Interviewer: What is the target, and where does the binder sit?

Designer: It is a thioesterase from Spirochaetia, possibly just one domain of the protein. The site spans strands, loops and helices, mixing charged side chains with aromatic and aliphatic ones. All structures and outcomes here are computed, so they are predictions rather than measurements of binding.

Interviewer: The target sequence is: MSHSNLEKYPEYMVRIRFPDCDPFGHLNNGRYLDYFITAREEHVQEHYGLNLFGQRFSDQNWVVRQSMVSHLLPARMNDQVCIQTRLIGYSRSSLLVEGIMLDQSKEKVLAVSWVDLRYISLSGGRPVKHEDDLMEIFESVHVPADFHFGLEKNRIRDIRRAQAA

The starting design, a 75-residue minibinder, is: GYTVKVRINGRNLVVEVIDEEDGYTVEVYVLYDEDEGKTYIIVDKDDDEMSPELYAAMLAIALIIVLIFLYYKRR

Modelled complex:
Amino acid sequence: MSHSNLEKYPEYMVRIRFPDCDPFGHLNNGRYLDYFITAREEHVQEHYGLNLFGQRFSDQNWVVRQSMVSHLLPARMNDQVCIQTRLIGYSRSSLLVEGIMLDQSKEKVLAVSWVDLRYISLSGGRPVKHEDDLMEIFESVHVPADFHFGLEKNRIRDIRRAQAA
Amino acid sequence: GYTVKVRINGRNLVVEVIDEEDGYTVEVYVLYDEDEGKTYIIVDKDDDEMSPELYAAMLAIALIIVLIFLYYKRR
Repeated sequence: MSHSNLEKYPEYMVRIRFPDCDPFGHLNNGRYLDYFITAREEHVQEHYGLNLFGQRFSDQNWVVRQSMVSHLLPARMNDQVCIQTRLIGYSRSSLLVEGIMLDQSKEKVLAVSWVDLRYISLSGGRPVKHEDDLMEIFESVHVPADFHFGLEKNRIRDIRRAQAA
Repeated sequence: GYTVKVRINGRNLVVEVIDEEDGYTVEVYVLYDEDEGKTYIIVDKDDDEMSPELYAAMLAIALIIVLIFLYYKRR
């Protein structure tokens, strides 16, 4: 198996766009999830070959069940930020994706997101099981974390400690 | 059969029990909240179609591991 070739910690740099900011020049709180989800869509296509807009996923695709963004420091208009994403949990029909927004130098954690997704048949409107090749990808890139909704403060502390080290 | 995955990190434990035939999952989280000084035990199951008998068996496996963990961590 070539699982060691798949990136577990994809990241990219993105500039905070003027139309997404509030009058004080900071990224609007309601826009953070857009940045995290866009980054993940790009990361899975670039690193795992999963084109979420292609024919394979035209009927079976992931939908968001719940999401959370913890806002720690403001992201400023026209700043470059680094968005890292990782798969911290998965099952036969679900994914839990963590996003970390860092400043350009990767010294400060600006925001952290968690997105819980369910794999469904869009036409059938019900959960379906991930195919075996998807499960192989998830197993190879899974980065376990001590996170559950409602206890995110413990996870944020671990992230900050890892960043400071 | 069942696959059991156990991860320990200090006062935290995650137990995942997976039914190998159908892939159903039961997870038990033991998470310590440093701010409150409290331990939370959270049980998740993956699929509403899981029979009560299968769920009970998988949960029993996970809870035995949780009880052993809690016993040894409190010494």

That is our working design. What does Tyr32Gln in the binder do?

Designer: Tyr32, on the third strand, hydrogen-bonds through its backbone to the target's Asn154. The variant is predicted to bind more weakly, and its placement becomes uncertain. Glutamine could make the same backbone bond, so the ring may help hold the strand in shape.

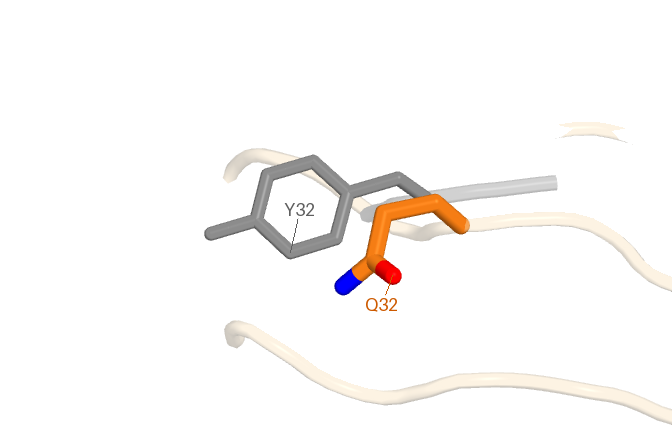
Tyr32Gln is shown with the old side chain gray and the new one orange; target residues, blue in these close-ups, are too distant to appear here. Throughout, dashed lines are the polar contacts of just the one model drawn; the text counts only contacts that most of the models share.

Interviewer: What about Gly23Tyr with Glu34Trp?

Designer: Gly23, on the third strand, grazes the target's Arg92, while Glu34, in a loop, forms a salt bridge with its Arg157. The pair is predicted to be very harmful, leaving no reliable pose. Losing the salt bridge or replacing a flexible glycine could each be responsible.

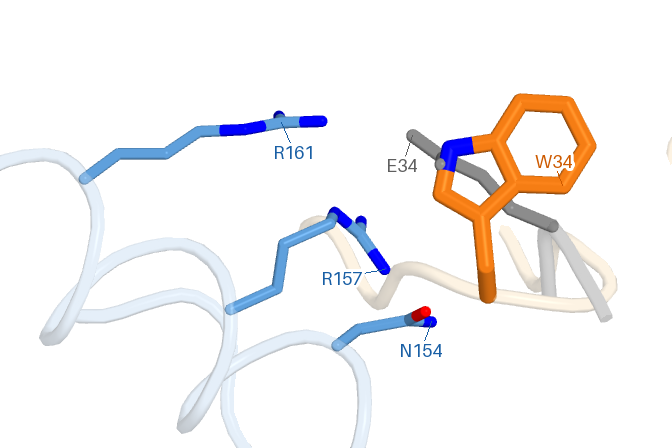
Glu34Trp is overlaid on the working design's pose, near the target's Asn154, Arg157 and Arg161.

Interviewer: And Val14Thr with Asp44Ser?

Designer: Val14, on the second strand, brushes the target's Asp146, and Asp44, on the fourth, hydrogen-bonds to its His148. Predicted binding is about the same, so the working design stays. Neither new residue keeps a steady contact, and the binder's Arg7 loses its bond to the target's Ala145 backbone. Those bonds seem dispensable here.

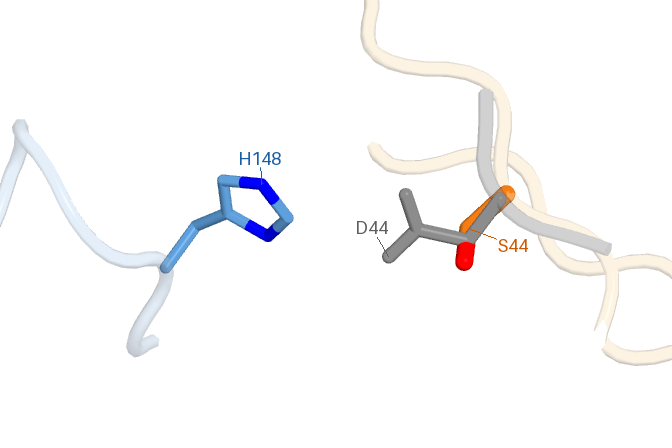
Asp44Ser is shown beside the target's His148.

Interviewer: How does Asn9Leu fare?

Designer: Asn9, on the first strand, hydrogen-bonds to the target's Asp146. With leucine, the design is predicted to bind more weakly and has no dependable placement. A hydrocarbon side chain cannot donate a hydrogen bond, which probably makes it a poor neighbor for that carboxylate.

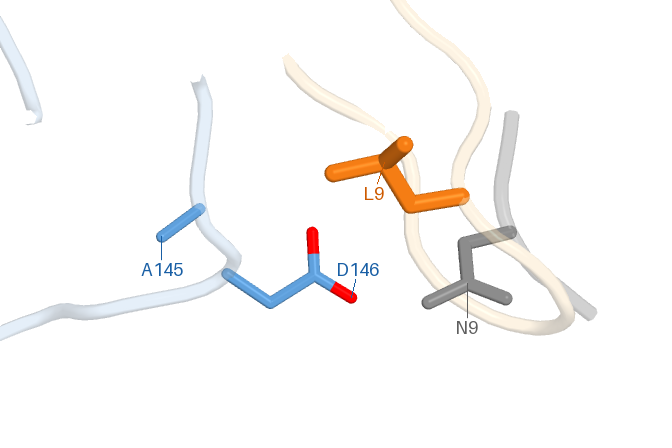
Asn9Leu is shown with the target's Ala145 and Asp146.

Interviewer: Suppose Glu34Lys comes with Asp44Leu?

Designer: Glu34 pairs with the target's Arg157, and Asp44 bonds to its His148. This variant is predicted to bind much more weakly, with no convincing pose. Lysine would face a like charge and leucine cannot bond to histidine, but their effects cannot be separated.

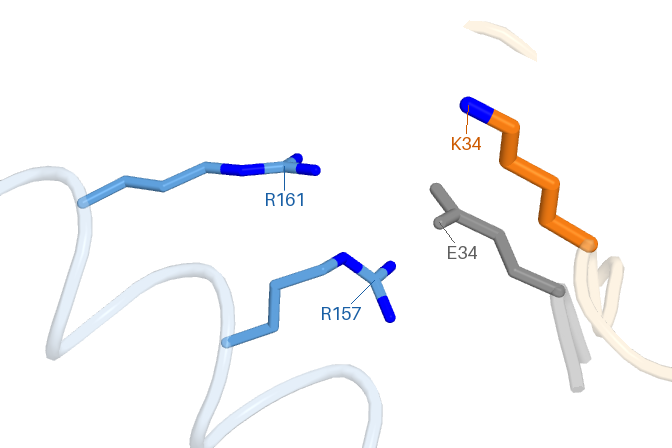
Glu34Lys is overlaid on the working design's pose, near the target's Arg157 and Arg161.

Interviewer: What happens with Glu16Lys?

Designer: Glu16, on the second strand, only skims the target's Tyr90. The edit is predicted to be helpful and joins the working design. Lys16 hydrogen-bonds to the Tyr90 backbone, plausibly because its amine can donate to a carbonyl, which glutamate cannot. That apparently outweighs losing the binder's Arg7 bond to Ala145 and the Asp46 backbone bond to Arg118.

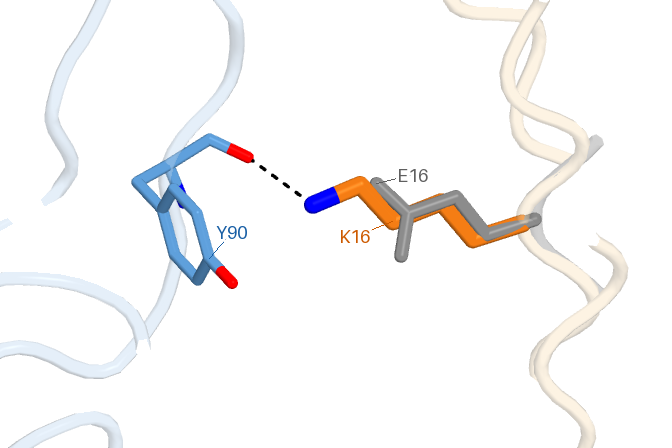
Glu16Lys is shown beside the target's Tyr90.

Interviewer: What does Asp44Glu do?

Designer: Asp44 now both rests against the target's His148 and hydrogen-bonds to it. The variant is predicted to bind more weakly. Glutamate keeps both interactions, so the contacts do not explain this. Its extra methylene may make for a more strained fit.

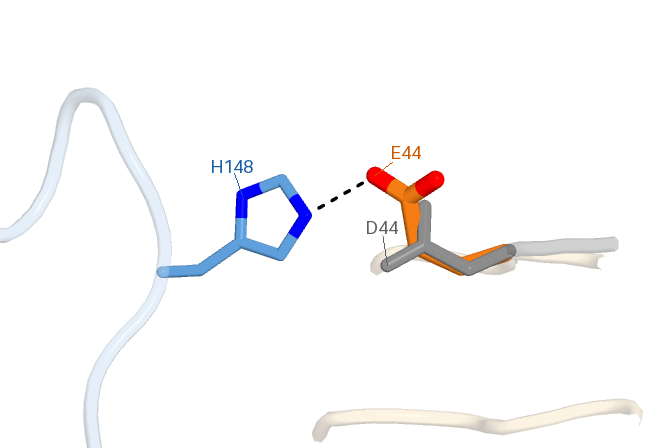
Asp44Glu is shown with the target's His148.

Interviewer: And Lys16Arg together with Asp44Glu?

Designer: Lys16 bonds to the target's Tyr90 backbone, and Asp44 to its His148. Together the edits are predicted to be harmful. Both bonds survive, and Arg16 also lies against Tyr90. Asp44Glu is unfavorable alone, so arginine need not be at fault, though it does not rescue the variant.

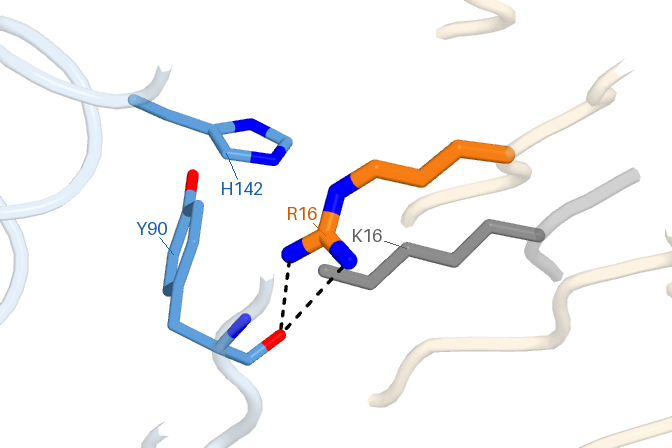
Lys16Arg is shown near the target's Tyr90 and His142.

Interviewer: How about Tyr32Glu with Asp46Ser?

Designer: Tyr32 makes the backbone bond to the target's Asn154, while Asp46, in a loop, touches and hydrogen-bonds to its Ser91. The design is predicted to bind far more weakly, and its position is unresolved. That fits a need for the ring at 32, although serine may contribute.

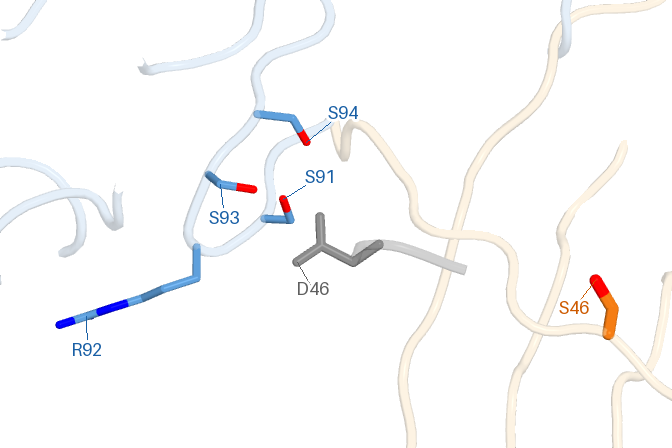
Asp46Ser is overlaid on the working design's pose, beside the target's Ser91, Arg92, Ser93 and Ser94.

Interviewer: What comes of Tyr40Lys with Asp46Leu?

Designer: Tyr40, on the fourth strand, leans on the target's Leu151, and Asp46 bonds to its Ser91. This variant is predicted to bind much more tightly, and both edits enter the working design. Lys40 still contacts Leu151, and Leu46 sits against Ser91 without the hydrogen bond. The binder's Arg7 regains its Ala145 bond, and its Asp22 and Tyr24 settle against the target's Lys129. Leucine may spare the cost of burying a charge, but neither edit can be credited alone.

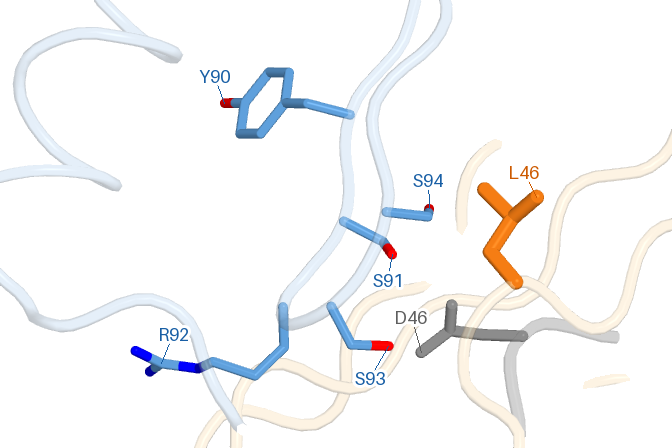
Asp46Leu is shown with the target's Tyr90, Ser91, Arg92, Ser93 and Ser94.

Interviewer: What about Asn12Phe with Glu34Asp?

Designer: Asn12, on the second strand, hydrogen-bonds to the target's Asp146. Glu34 touches its Asn154 and pairs with Arg157. The combination is predicted to be very harmful, with no trustworthy pose. Phenylalanine removes a hydrogen-bond donor, and aspartate may be too short for the salt bridge; either could matter.

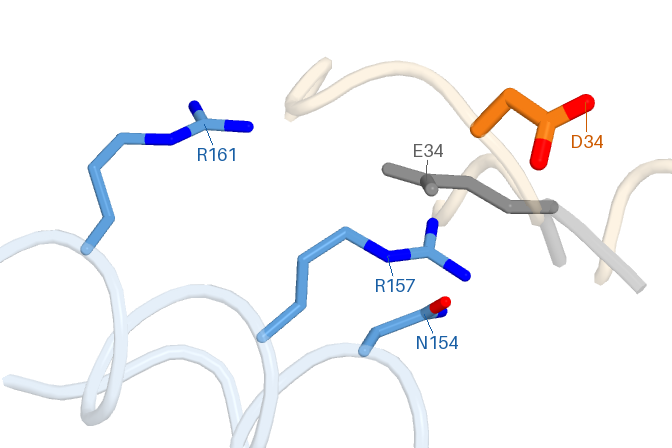
Glu34Asp is shown near the target's Asn154, Arg157 and Arg161.

Interviewer: How does Asp44Glu behave in this working design?

Designer: Asp44 still rests on and bonds to the target's His148. The edit is again predicted to be harmful, although glutamate preserves those contacts. The repeat suggests that length matters here even when charge is unchanged.

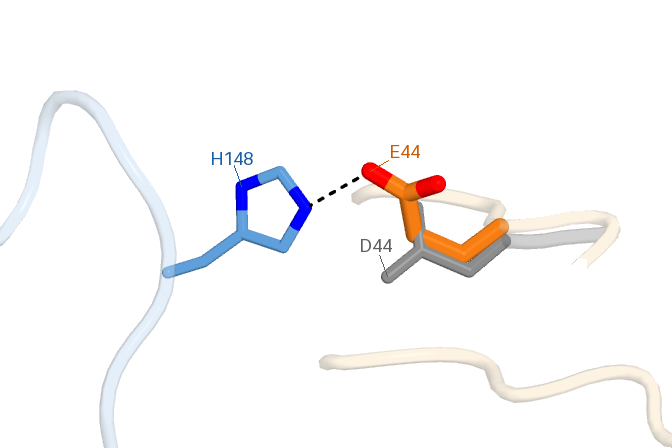
Asp44Glu is shown next to the target's His148.

Interviewer: And Val6Glu?

Designer: Val6, on the first strand, has no lasting contact with the target. The edit is predicted to be harmless but brings no clear gain, so it is not kept. Glu6 makes no steady contact either, which probably explains the tolerance, though the binder's Leu31 now touches the target's Asp146.

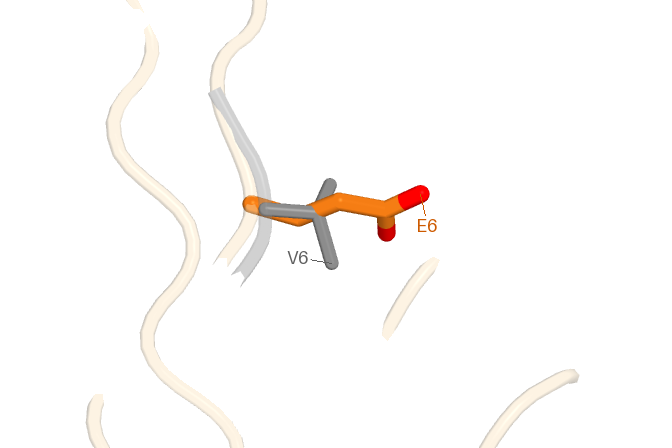
Val6Glu is shown with no target residue close enough to draw.

Interviewer: What does Asp44Val do?

Designer: It replaces the aspartate bonded to the target's His148. The variant is predicted to bind much more weakly and cannot be placed with confidence. Since the variant with serine loses that bond at no evident cost, valine's branched, nonpolar side chain may be the greater problem.

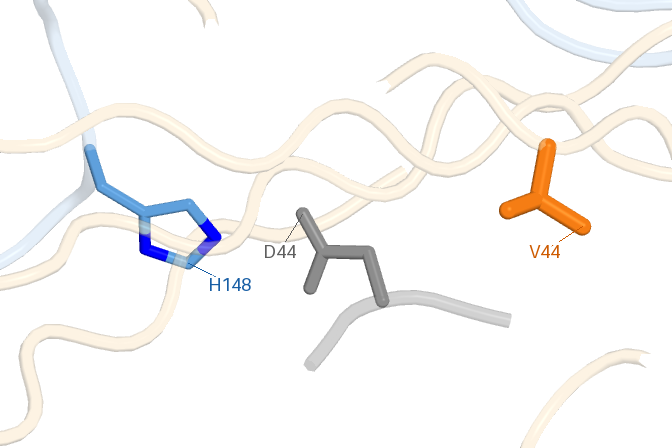
Asp44Val is overlaid on the working design's pose, beside the target's His148.

Interviewer: How do Asp35Lys and Glu49Leu fare together?

Designer: Both sit in loops, Asp35 forming a salt bridge with the target's Arg157 and Glu49 resting on its Pro127. They are predicted to be harmful. Leu49 keeps the proline contact, but Lys35 gives up the salt bridge and lies near the target's positive Lys153. The charge reversal is the likelier cause, though it is not isolated.

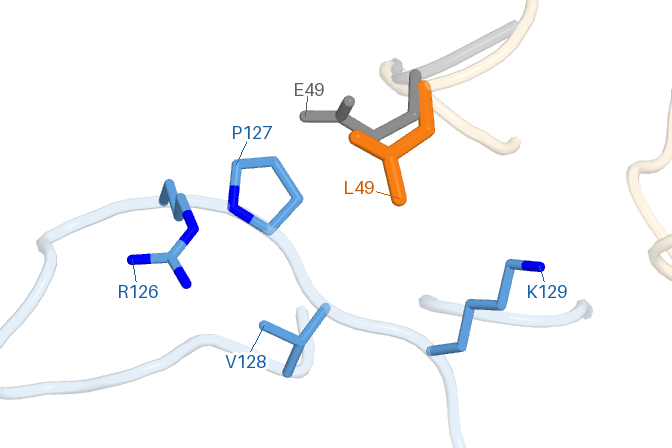
Glu49Leu is shown with the target's Arg126, Pro127, Val128 and Lys129.

Interviewer: And Leu31Lys with Glu49Val?

Designer: Leu31, on the third strand, nestles against the target's Leu151, and Glu49 against its Pro127. This design is predicted to bind far more weakly. Both contacts persist, while Lys31 also touches His148 and forms a salt bridge with Asp146, and the binder's Asp48 pairs with Arg118. However, the binder's Arg7 and Asn9 lose their links to Asp146, and Arg7 its bond to Ala145. Lysine may be displacing better partners, although valine could share the blame.

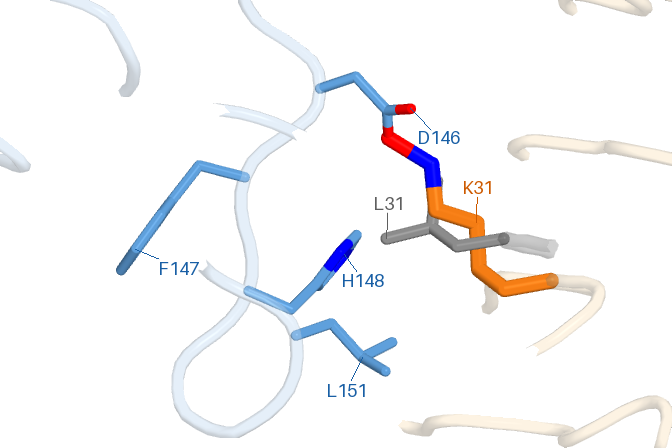
Leu31Lys is shown with the target's Asp146, Phe147, His148 and Leu151.

Interviewer: What about Tyr24Val with Asp44Gln?

Designer: Tyr24, on the third strand, lies against the target's Arg92 and Lys129, and Asp44 bonds to its His148. The pair is predicted to be harmful. Val24 has no steady contact, and Gln44 merely brushes Arg118 and His148. The binder's Asp22 loses its backbone bond to Arg92 and its packing against Lys129, and Arg7 its Ala145 bond. Both the missing ring and the longer side chain at 44 could contribute.

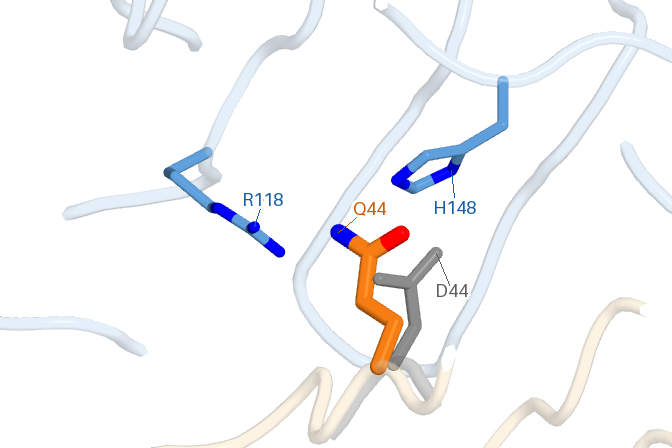
Asp44Gln is shown near the target's Arg118 and His148.

Interviewer: What does Tyr24Ser do alone?

Designer: It removes the ring that touches the target's Arg92 and Lys129. The variant is predicted to bind more weakly. Ser24 scarcely reaches Arg92, and the binder's Asp22 loses its packing and salt bridge with Lys129. Tyrosine probably gives these long, positive side chains a broad surface and helps position the neighboring loop.

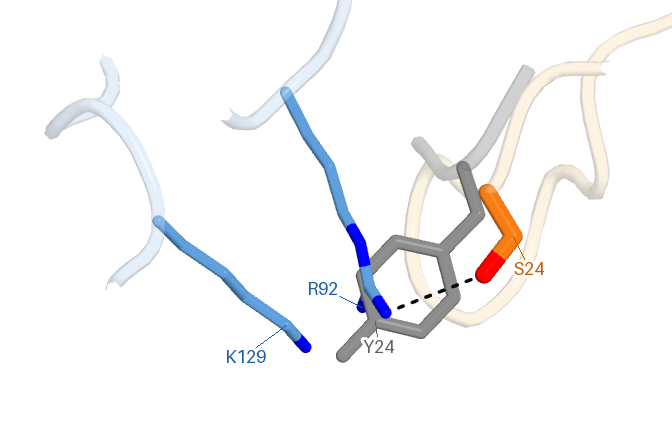
Tyr24Ser is shown with the target's Arg92 and Lys129.

Interviewer: Which design comes out best overall?

Designer: The one carrying Glu16Lys, Tyr40Lys and Asp46Leu. It is predicted to bind much more tightly than the start, with a confidently modelled interface.

Its sequence is: GYTVKVRINGRNLVVKVIDEEDGYTVEVYVLYDEDEGKTKIIVDKLDDEMSPELYAAMLAIALIIVLIFLYYKRR

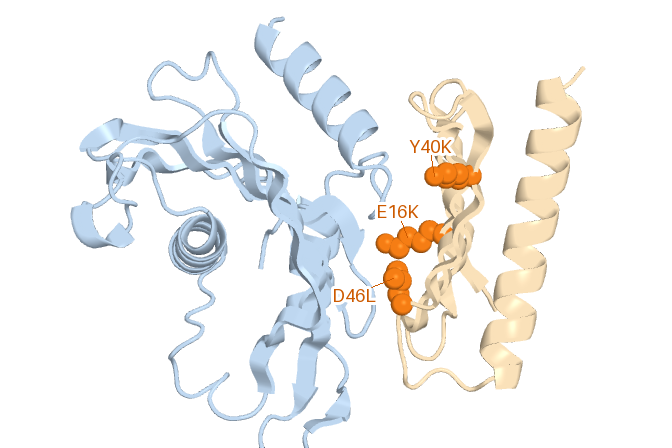
The final complex shows the target in pale blue and the binder in pale orange, with side chains that differ from the start as orange spheres.

Interviewer: So what does this target want from a binder?

Designer: The predictions favor hydrogen-bond donors around the target's Asp146, supplied by the binder's Arg7, Asn9 and Asn12, and the acidic Glu34 and Asp35 facing its Arg157. They favor lysine at binder position 16 for the Tyr90 backbone, tyrosine at 24 against Arg92 and Lys129 with Asp22 alongside, and tyrosine at 32.

Near the target's His148, which the binder's Tyr29 and Ile42 also touch, position 44 appears to need a short, polar side chain. Against its Leu151 they favor keeping Leu31, and Lys40 is favored as a pair with Leu46 at the target's Ser91. Next door, the binder's Asp47 hydrogen-bonds to the Ser91 to Ser93 loop, though no variant probes it.

The predictions argue against longer or nonpolar residues at 44, leucine at 9 and removing the ring at 24 or 32. Less certainly, because those edits come in pairs, they also argue against positive charge at 31, 34 or 35.